Engineer: How does a small helical binder grip a surface where aromatic rings lie among both acidic and basic side chains? That is the problem posed by the strands and loops of this site on a DUF4279 domain-containing protein.

The target sequence is: MGSCYELRISSDSDQKIAIESILGKSDGDPDFSWWRMVIEEDAPLFNEALPHFLNLLEHQIDELTLIGISADLISIWYLYAYEGQCNMEFGPDFTRRLGKLGVSLCISCWEK

The starting minibinder, 74 residues long, is: SAAAREFKRLAERATASGDEEEIVRNFAGIVRELADVPHPELRRMFDAFMGEKLGMPPAESNRMFFRVMQAAKQ

Predicted starting complex, target first:
């Protein structure tokens, strides 16, 4: 299993159902109440995953807040399988938008 | 899934202690027991469990998972 990006929302079961009506069906295991959207490295959207997640959040944060999902329950994850080097860049537009939303970026790296 | 239910069962026992250092050691044992589970899947299950059971913020879960993986390599 290779690299992926994830949008994660900590939720209970009722909130998960509501999030699914807003953002779509969870990619997460149904035995957990968390909601997640997973973009795998072989997906067409992989290279645009971070701006995609920001766009979704910017458009839907008010509705998410109404169902009890504050920004501190939301995180964006980069699960990075690296070979040799682990190189990442996060531009000022991304960091500014992330900070305005109040959402964490979390990175987990491992060697292939 | 069966893997998620098994992970939850093991994790419930691992977090029964009150000592963070013991919890890290217990999870290191779980990681070694589940050696065939891919890293991203193990990561997802860990973060989901810690968030659901303990209300752990993502940053804290991330730091704890790092310690767990370091301990599992011992």
């Amino acid at each position: 299993m290779g690299s992926c990006y994830e949008l994660r929302i900590s939720s209970d079961s009722d909130q998960k159902i509501a999030i699914e009506s807003i953002l779509g069906k969870s990619d997460g295991d149904p035995d957990f109440s968390w909601w997640r959207m997973v973009i795998e490295e072989d997906a067409p959207l992989f290279n645009e995953a971070l701006p995609h997640f920001l766009n979704l959040l910017e458009h839907q944060i008010d509705e998410l807040t109404l169902i009890g999902i504050s920004a501190d329950l939301i995180s964006i994850w980069y699960l990075y399988a690296y070979e040799g080097q682990c190189n990442m860049e996060f531009g000022p537009d991304f960091t500014r938008r992330l900070g305005k939303l109040g959402v964490s970026l979390c990175i987990s790296c491992w060697e292939k | 899934s069966a893997a998620a239910r098994e992970f939850k069962r093991l994790a419930e026992r691992a977090t029964a202690s009150g000592d963070e250092e013991e919890i890290v050691r217990n999870f290191a044992g779980i990681v070694r027991e589940l050696a065939d589970v891919p890293h991203p899947e193990l990561r997802r299950m860990f973060d989901a469990f810690m968030g659901e059971k303990l209300g752990m913020p993502p940053a804290e879960s991330n730091r704890m998972f790092f310690r767990v993986m370091q301990a599992a390599k011992q």

Analyst: The structures and binding outcomes here are all computed, not measured. Each design is compared with the parent sequence, meaning the best one so far.

Engineer: What does M45W, in the binder's third helix, do?

Analyst: Predicted binding stays about the same. Tryptophan rests against target F32 just as methionine does, while contacts elsewhere drop away, including the hydrogen bond from binder H39 to target S108. The larger side chain finds no new partner, and the change is not kept.

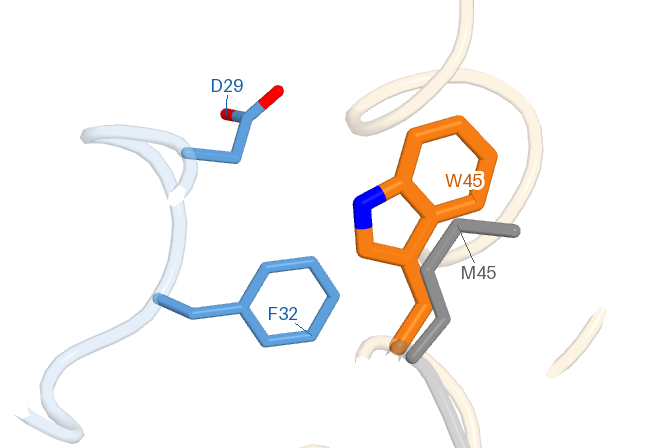
M45W is shown near target D29 and F32, with the old side chain gray, the new one orange and target residues blue. These views use one predicted model apiece and draw its polar contacts as dashes; the text goes by what most predictions agree on, which may be fewer bonds.

Engineer: And S1K, at the binder's amino terminus?

Analyst: It is predicted to impair binding severely. Serine hydrogen-bonds to target D29, and its backbone to D29 and D31. Lysine might seem a natural partner for those acids, but this design cannot be placed reliably on the target, so the cause is unclear.

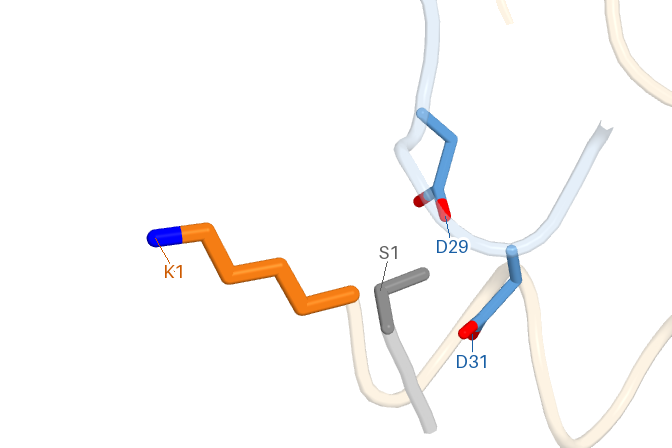
S1K is shown beside target D29 and D31.

Engineer: How does P58E, in the fourth helix, fare?

Analyst: Predicted binding falls sharply. Proline lies against target S75, and the glutamate design has no dependable bound arrangement. Proline's rigid ring may help shape this part of the binder, or the added charge may be unwelcome.

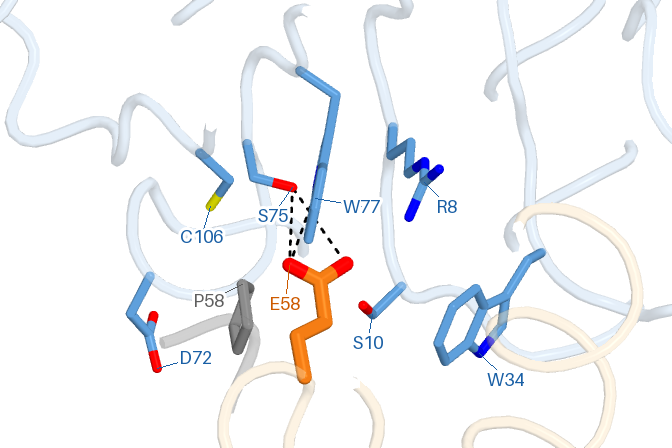
P58E is shown with nearby target residues, including D72, S75 and W77.

Engineer: What about E52L, in the third helix?

Analyst: This change is predicted to impair binding greatly. Glutamate touches target F32 and S33 and hydrogen-bonds to both the backbone and side chain of S33. Leucine's side chain cannot form those bonds, which may explain why the binder's position becomes uncertain.

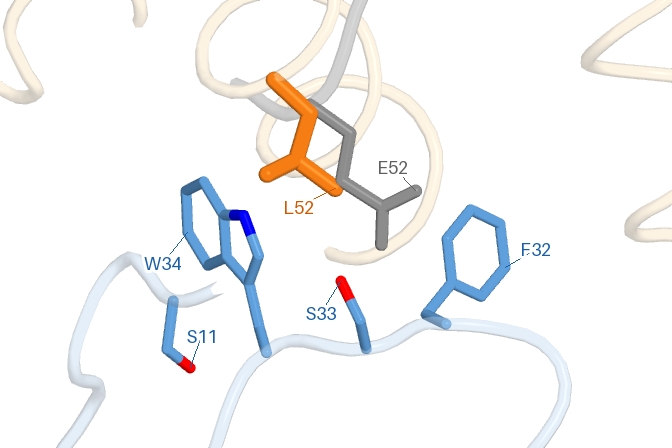
E52L is shown with target S11, F32, S33 and W34.

Engineer: Back at the terminus, what happens with S1D?

Analyst: Binding is expected to be much weaker, and no trustworthy complex emerges. Aspartate could repel target D29 and D31, serine's partners, but repulsion cannot explain the lysine result. This parent sequence may simply tolerate neither charge here.

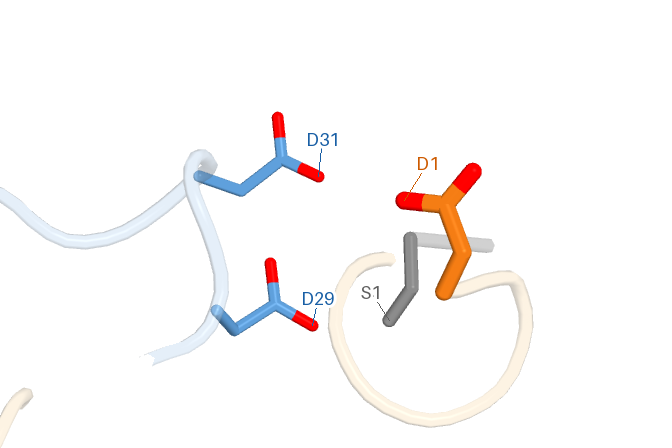
S1D is overlaid on the parent sequence's pose, beside target D29 and D31.

Engineer: How does E52N compare with the parent sequence?

Analyst: It is predicted to impair binding heavily, leaving the placement unresolved. Asparagine can hydrogen-bond, but it is shorter than glutamate and neutral. Together with leucine, it suggests that engaging target S33 takes glutamate's reach, its charge, or both.

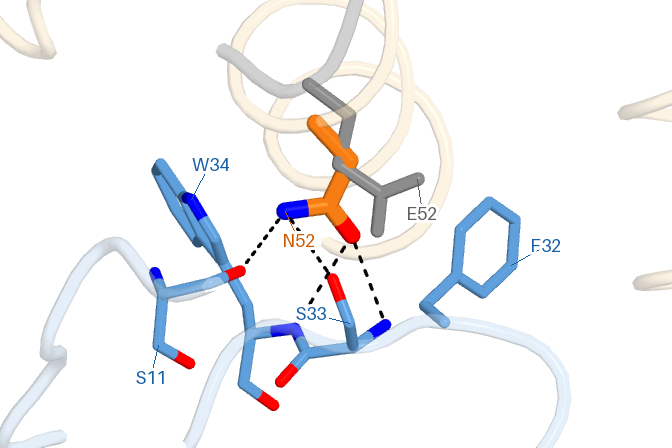
E52N is shown near target S11, F32, S33 and W34.

Engineer: What follows from F49L, also in the third helix?

Analyst: Predicted binding weakens. Phenylalanine only grazes target F32, and the leucine design gives no reliable complex, so contacts explain little. The ring might support the binder's own fold.

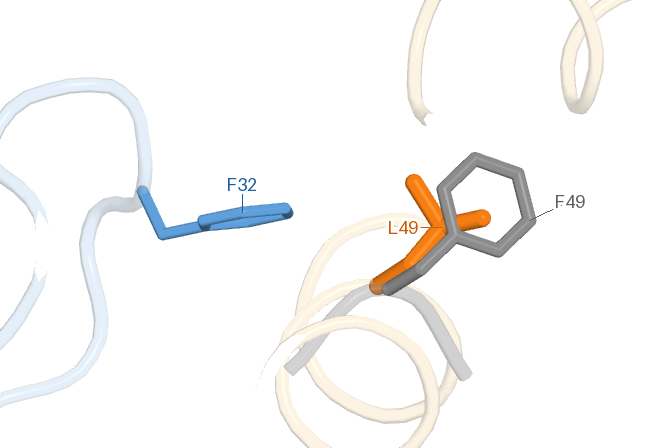
F49L is shown next to target F32.

Engineer: And R43M, earlier in that helix?

Analyst: It leaves predicted binding essentially unchanged. Arginine leans on target W77 and hydrogen-bonds to S108, whereas methionine nestles against W77, L79 and S108. Broader packing plausibly offsets the lost bond. The parent sequence keeps arginine.

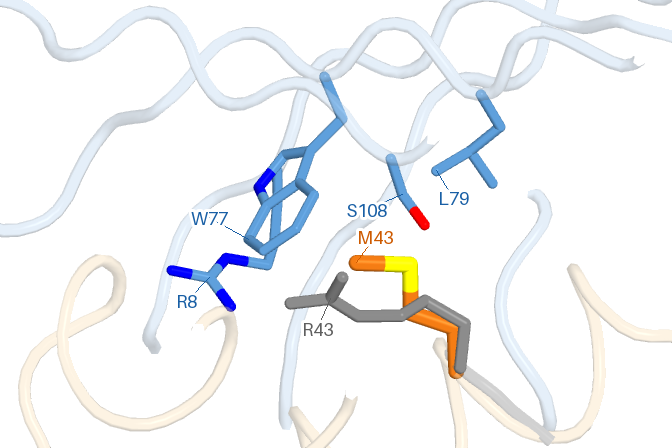
R43M is shown among target R8, W77, L79 and S108.

Engineer: What does N62V do in the fourth helix?

Analyst: A large loss of binding is predicted. Asparagine sits against target W77, while the valine design has no well-defined position. Valine branches close to the backbone and tends to suit helices poorly, though the contacts do not establish that as the cause.

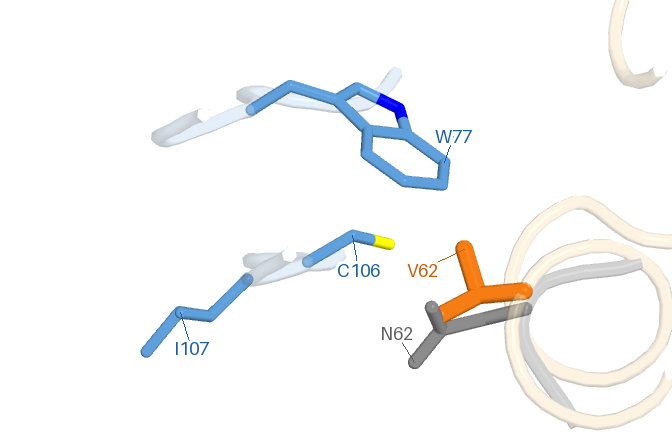
N62V is overlaid on the parent sequence's pose, near target W77, C106 and I107.

Engineer: What about D47E, in the third helix?

Analyst: Modelled binding holds about level. Aspartate forms a salt bridge with target R8 and touches W34; the longer glutamate pairs with target R36 instead. Binder R43 gains a salt bridge to target E6, while binder H39 leaves target S108 and W110 for M1. These trades appear to cancel, and aspartate stays.

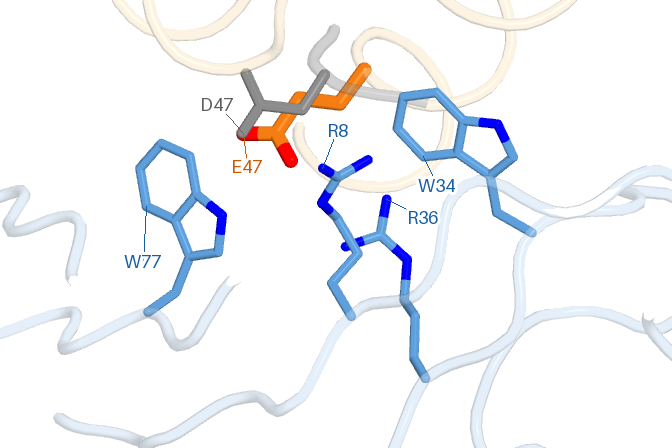
D47E is shown with target R8, W34, R36 and W77.

Engineer: How does R44L, one helical turn back, come out?

Analyst: There is little difference in predicted binding, so it is not adopted. Arginine makes a salt bridge with target E6 but also sits near the positive charge of target R36. Leucine touches both without a charge, probably giving up an attraction and a repulsion together.

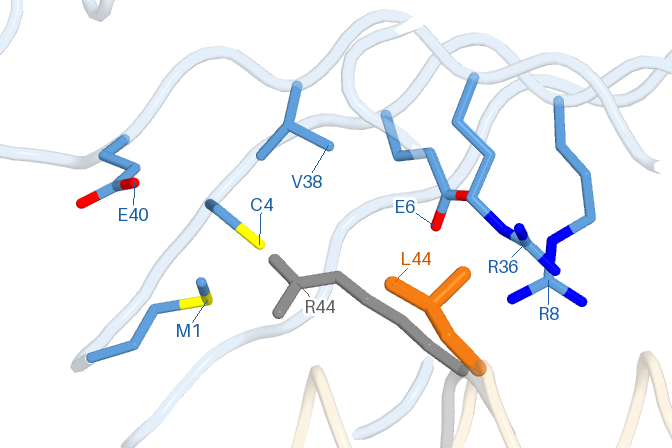
R44L is shown with target residues including E6, R8 and R36.

Engineer: And R44F, at the same position?

Analyst: It is predicted to improve binding greatly. Phenylalanine gives up the salt bridge to target E6 and settles against F32, W34 and R36. Binder P40 gains contact with target C4 and L79, and binder E41 pairs with target R36. Meanwhile binder R43 loses its bond to target S108, and binder P58 and N62 release target S75 and W77.

Since leucine also removes the charge without benefit, the likely advantage is the flat ring, which suits aromatic neighbours and the face of an arginine. R44F joins the parent sequence.

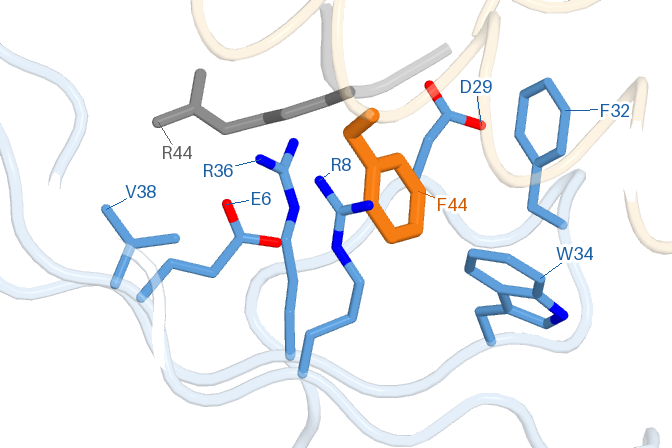
R44F is shown with target residues including E6, F32, W34 and R36.

Engineer: On that background, what does S1V do?

Analyst: Predicted binding hardly moves, and serine is retained. Valine lacks serine's hydroxyl but still makes a backbone hydrogen bond to target D29, so the hydroxyl seems dispensable here. A small neutral residue may be easier to accept than lysine or aspartate, or binder F44 may make the terminus matter less.

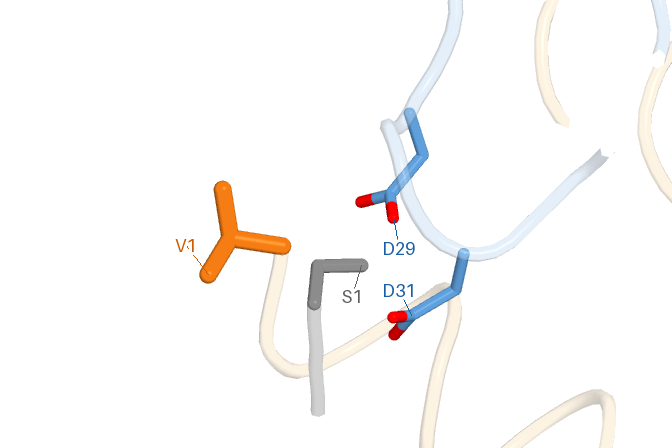
S1V is shown beside target D29 and D31.

Engineer: What about H39Y, at the start of the third helix?

Analyst: This change is predicted to improve binding. Like histidine, tyrosine lies against target W110 and hydrogen-bonds to S108, but it also reaches L79. Binder R43 regains its bond to target S108, and binder F44 adds contact with target R8. The larger ring seems to cover more of the hydrophobic strand surface while keeping a polar link. H39Y is carried forward with R44F.

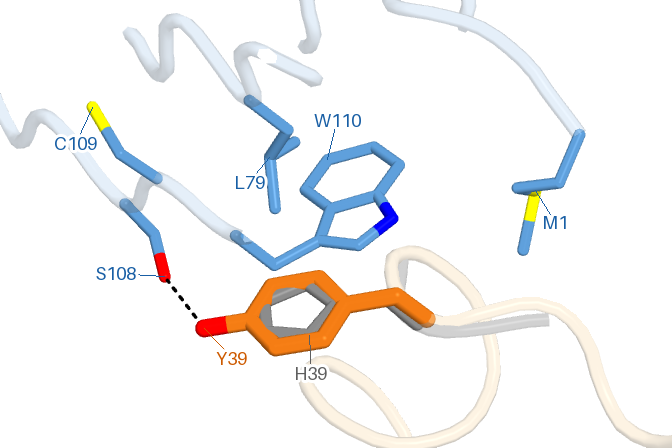
H39Y is shown with target M1, L79, S108, C109 and W110.

Engineer: And Y39E, at that same position?

Analyst: Expected binding drops steeply. Glutamate still touches target W110 but loses L79 and the bond to S108. Further along, binder E52 stops packing against target F32 and S33, and a salt bridge gained between binder R5 and target D31 does not compensate. A carboxylate is probably a poor substitute for a ring on this largely nonpolar patch, and tyrosine stays.

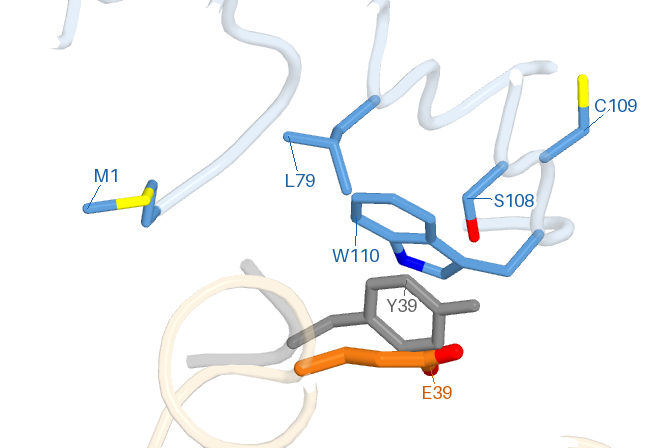
Y39E is shown near target M1, L79, S108, C109 and W110.

Engineer: What happens with D47I?

Analyst: It is predicted to impair binding severely. In this parent sequence, aspartate contacts target R8 and W34 and forms a salt bridge with R8. Isoleucine cannot pair with that charge, a plausible reason why no convincing complex appears.

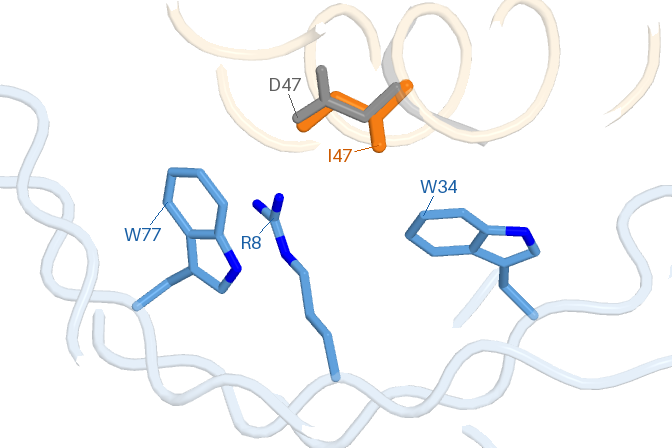
D47I is shown with target R8, W34 and W77.

Engineer: And D47L?

Analyst: Predicted binding is again far weaker, with the binder's placement uncertain. Leucine suits helices better than isoleucine, so helix strain alone is an unlikely explanation. Glutamate's tolerance on the starting background points instead to a need for negative charge near target R8 and R36.

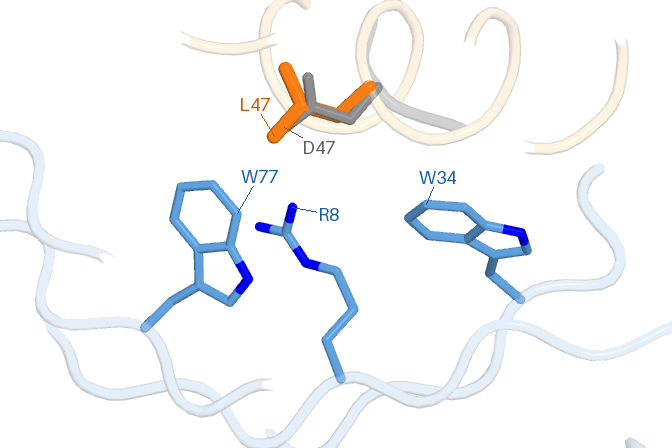
D47L is shown beside target R8, W34 and W77.

Engineer: Which design comes out best overall?

Analyst: R44F/H39Y, which is predicted to improve binding greatly over the start and has a confidently modelled interface.

Its sequence is: SAAAREFKRLAERATASGDEEEIVRNFAGIVRELADVPYPELRFMFDAFMGEKLGMPPAESNRMFFRVMQAAKQ

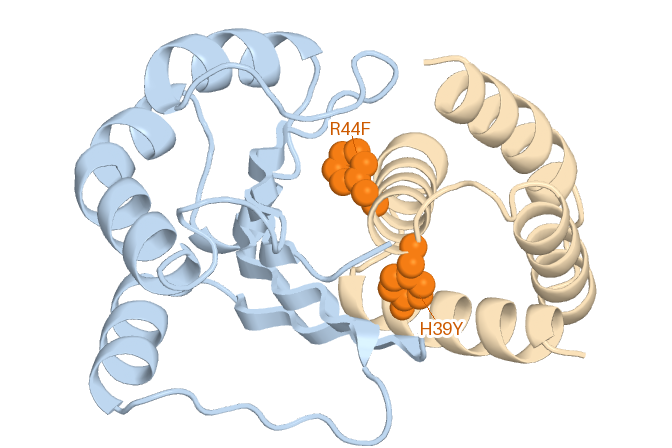
The whole final complex is shown with the target pale blue, the binder pale orange and the changed side chains, Y39 and F44, as orange spheres.

Engineer: What does this target want from a binder?

Analyst: The predictions favor an interface carried mainly by the binder's third helix. Position 44 does best with an aromatic ring against target R8, F32, W34 and R36. Position 39 favors a ring that can also hydrogen-bond, covering target L79 and W110 while bonding to S108. Position 47 calls for an acid near the target's arginines, and position 52 for glutamate at target S33. Binder position 43 accepts arginine or methionine, and 45 methionine or tryptophan, at least on the starting background. Binder P40 and A48 add nonpolar contact, though neither is varied.

The predictions argue against aliphatic residues at binder position 47, leucine or asparagine at 52, glutamate at 39 and, on the starting background, either charge at position 1. They also favor keeping binder F49, P58 and N62, where the changes tried are costly despite little direct contact with the target.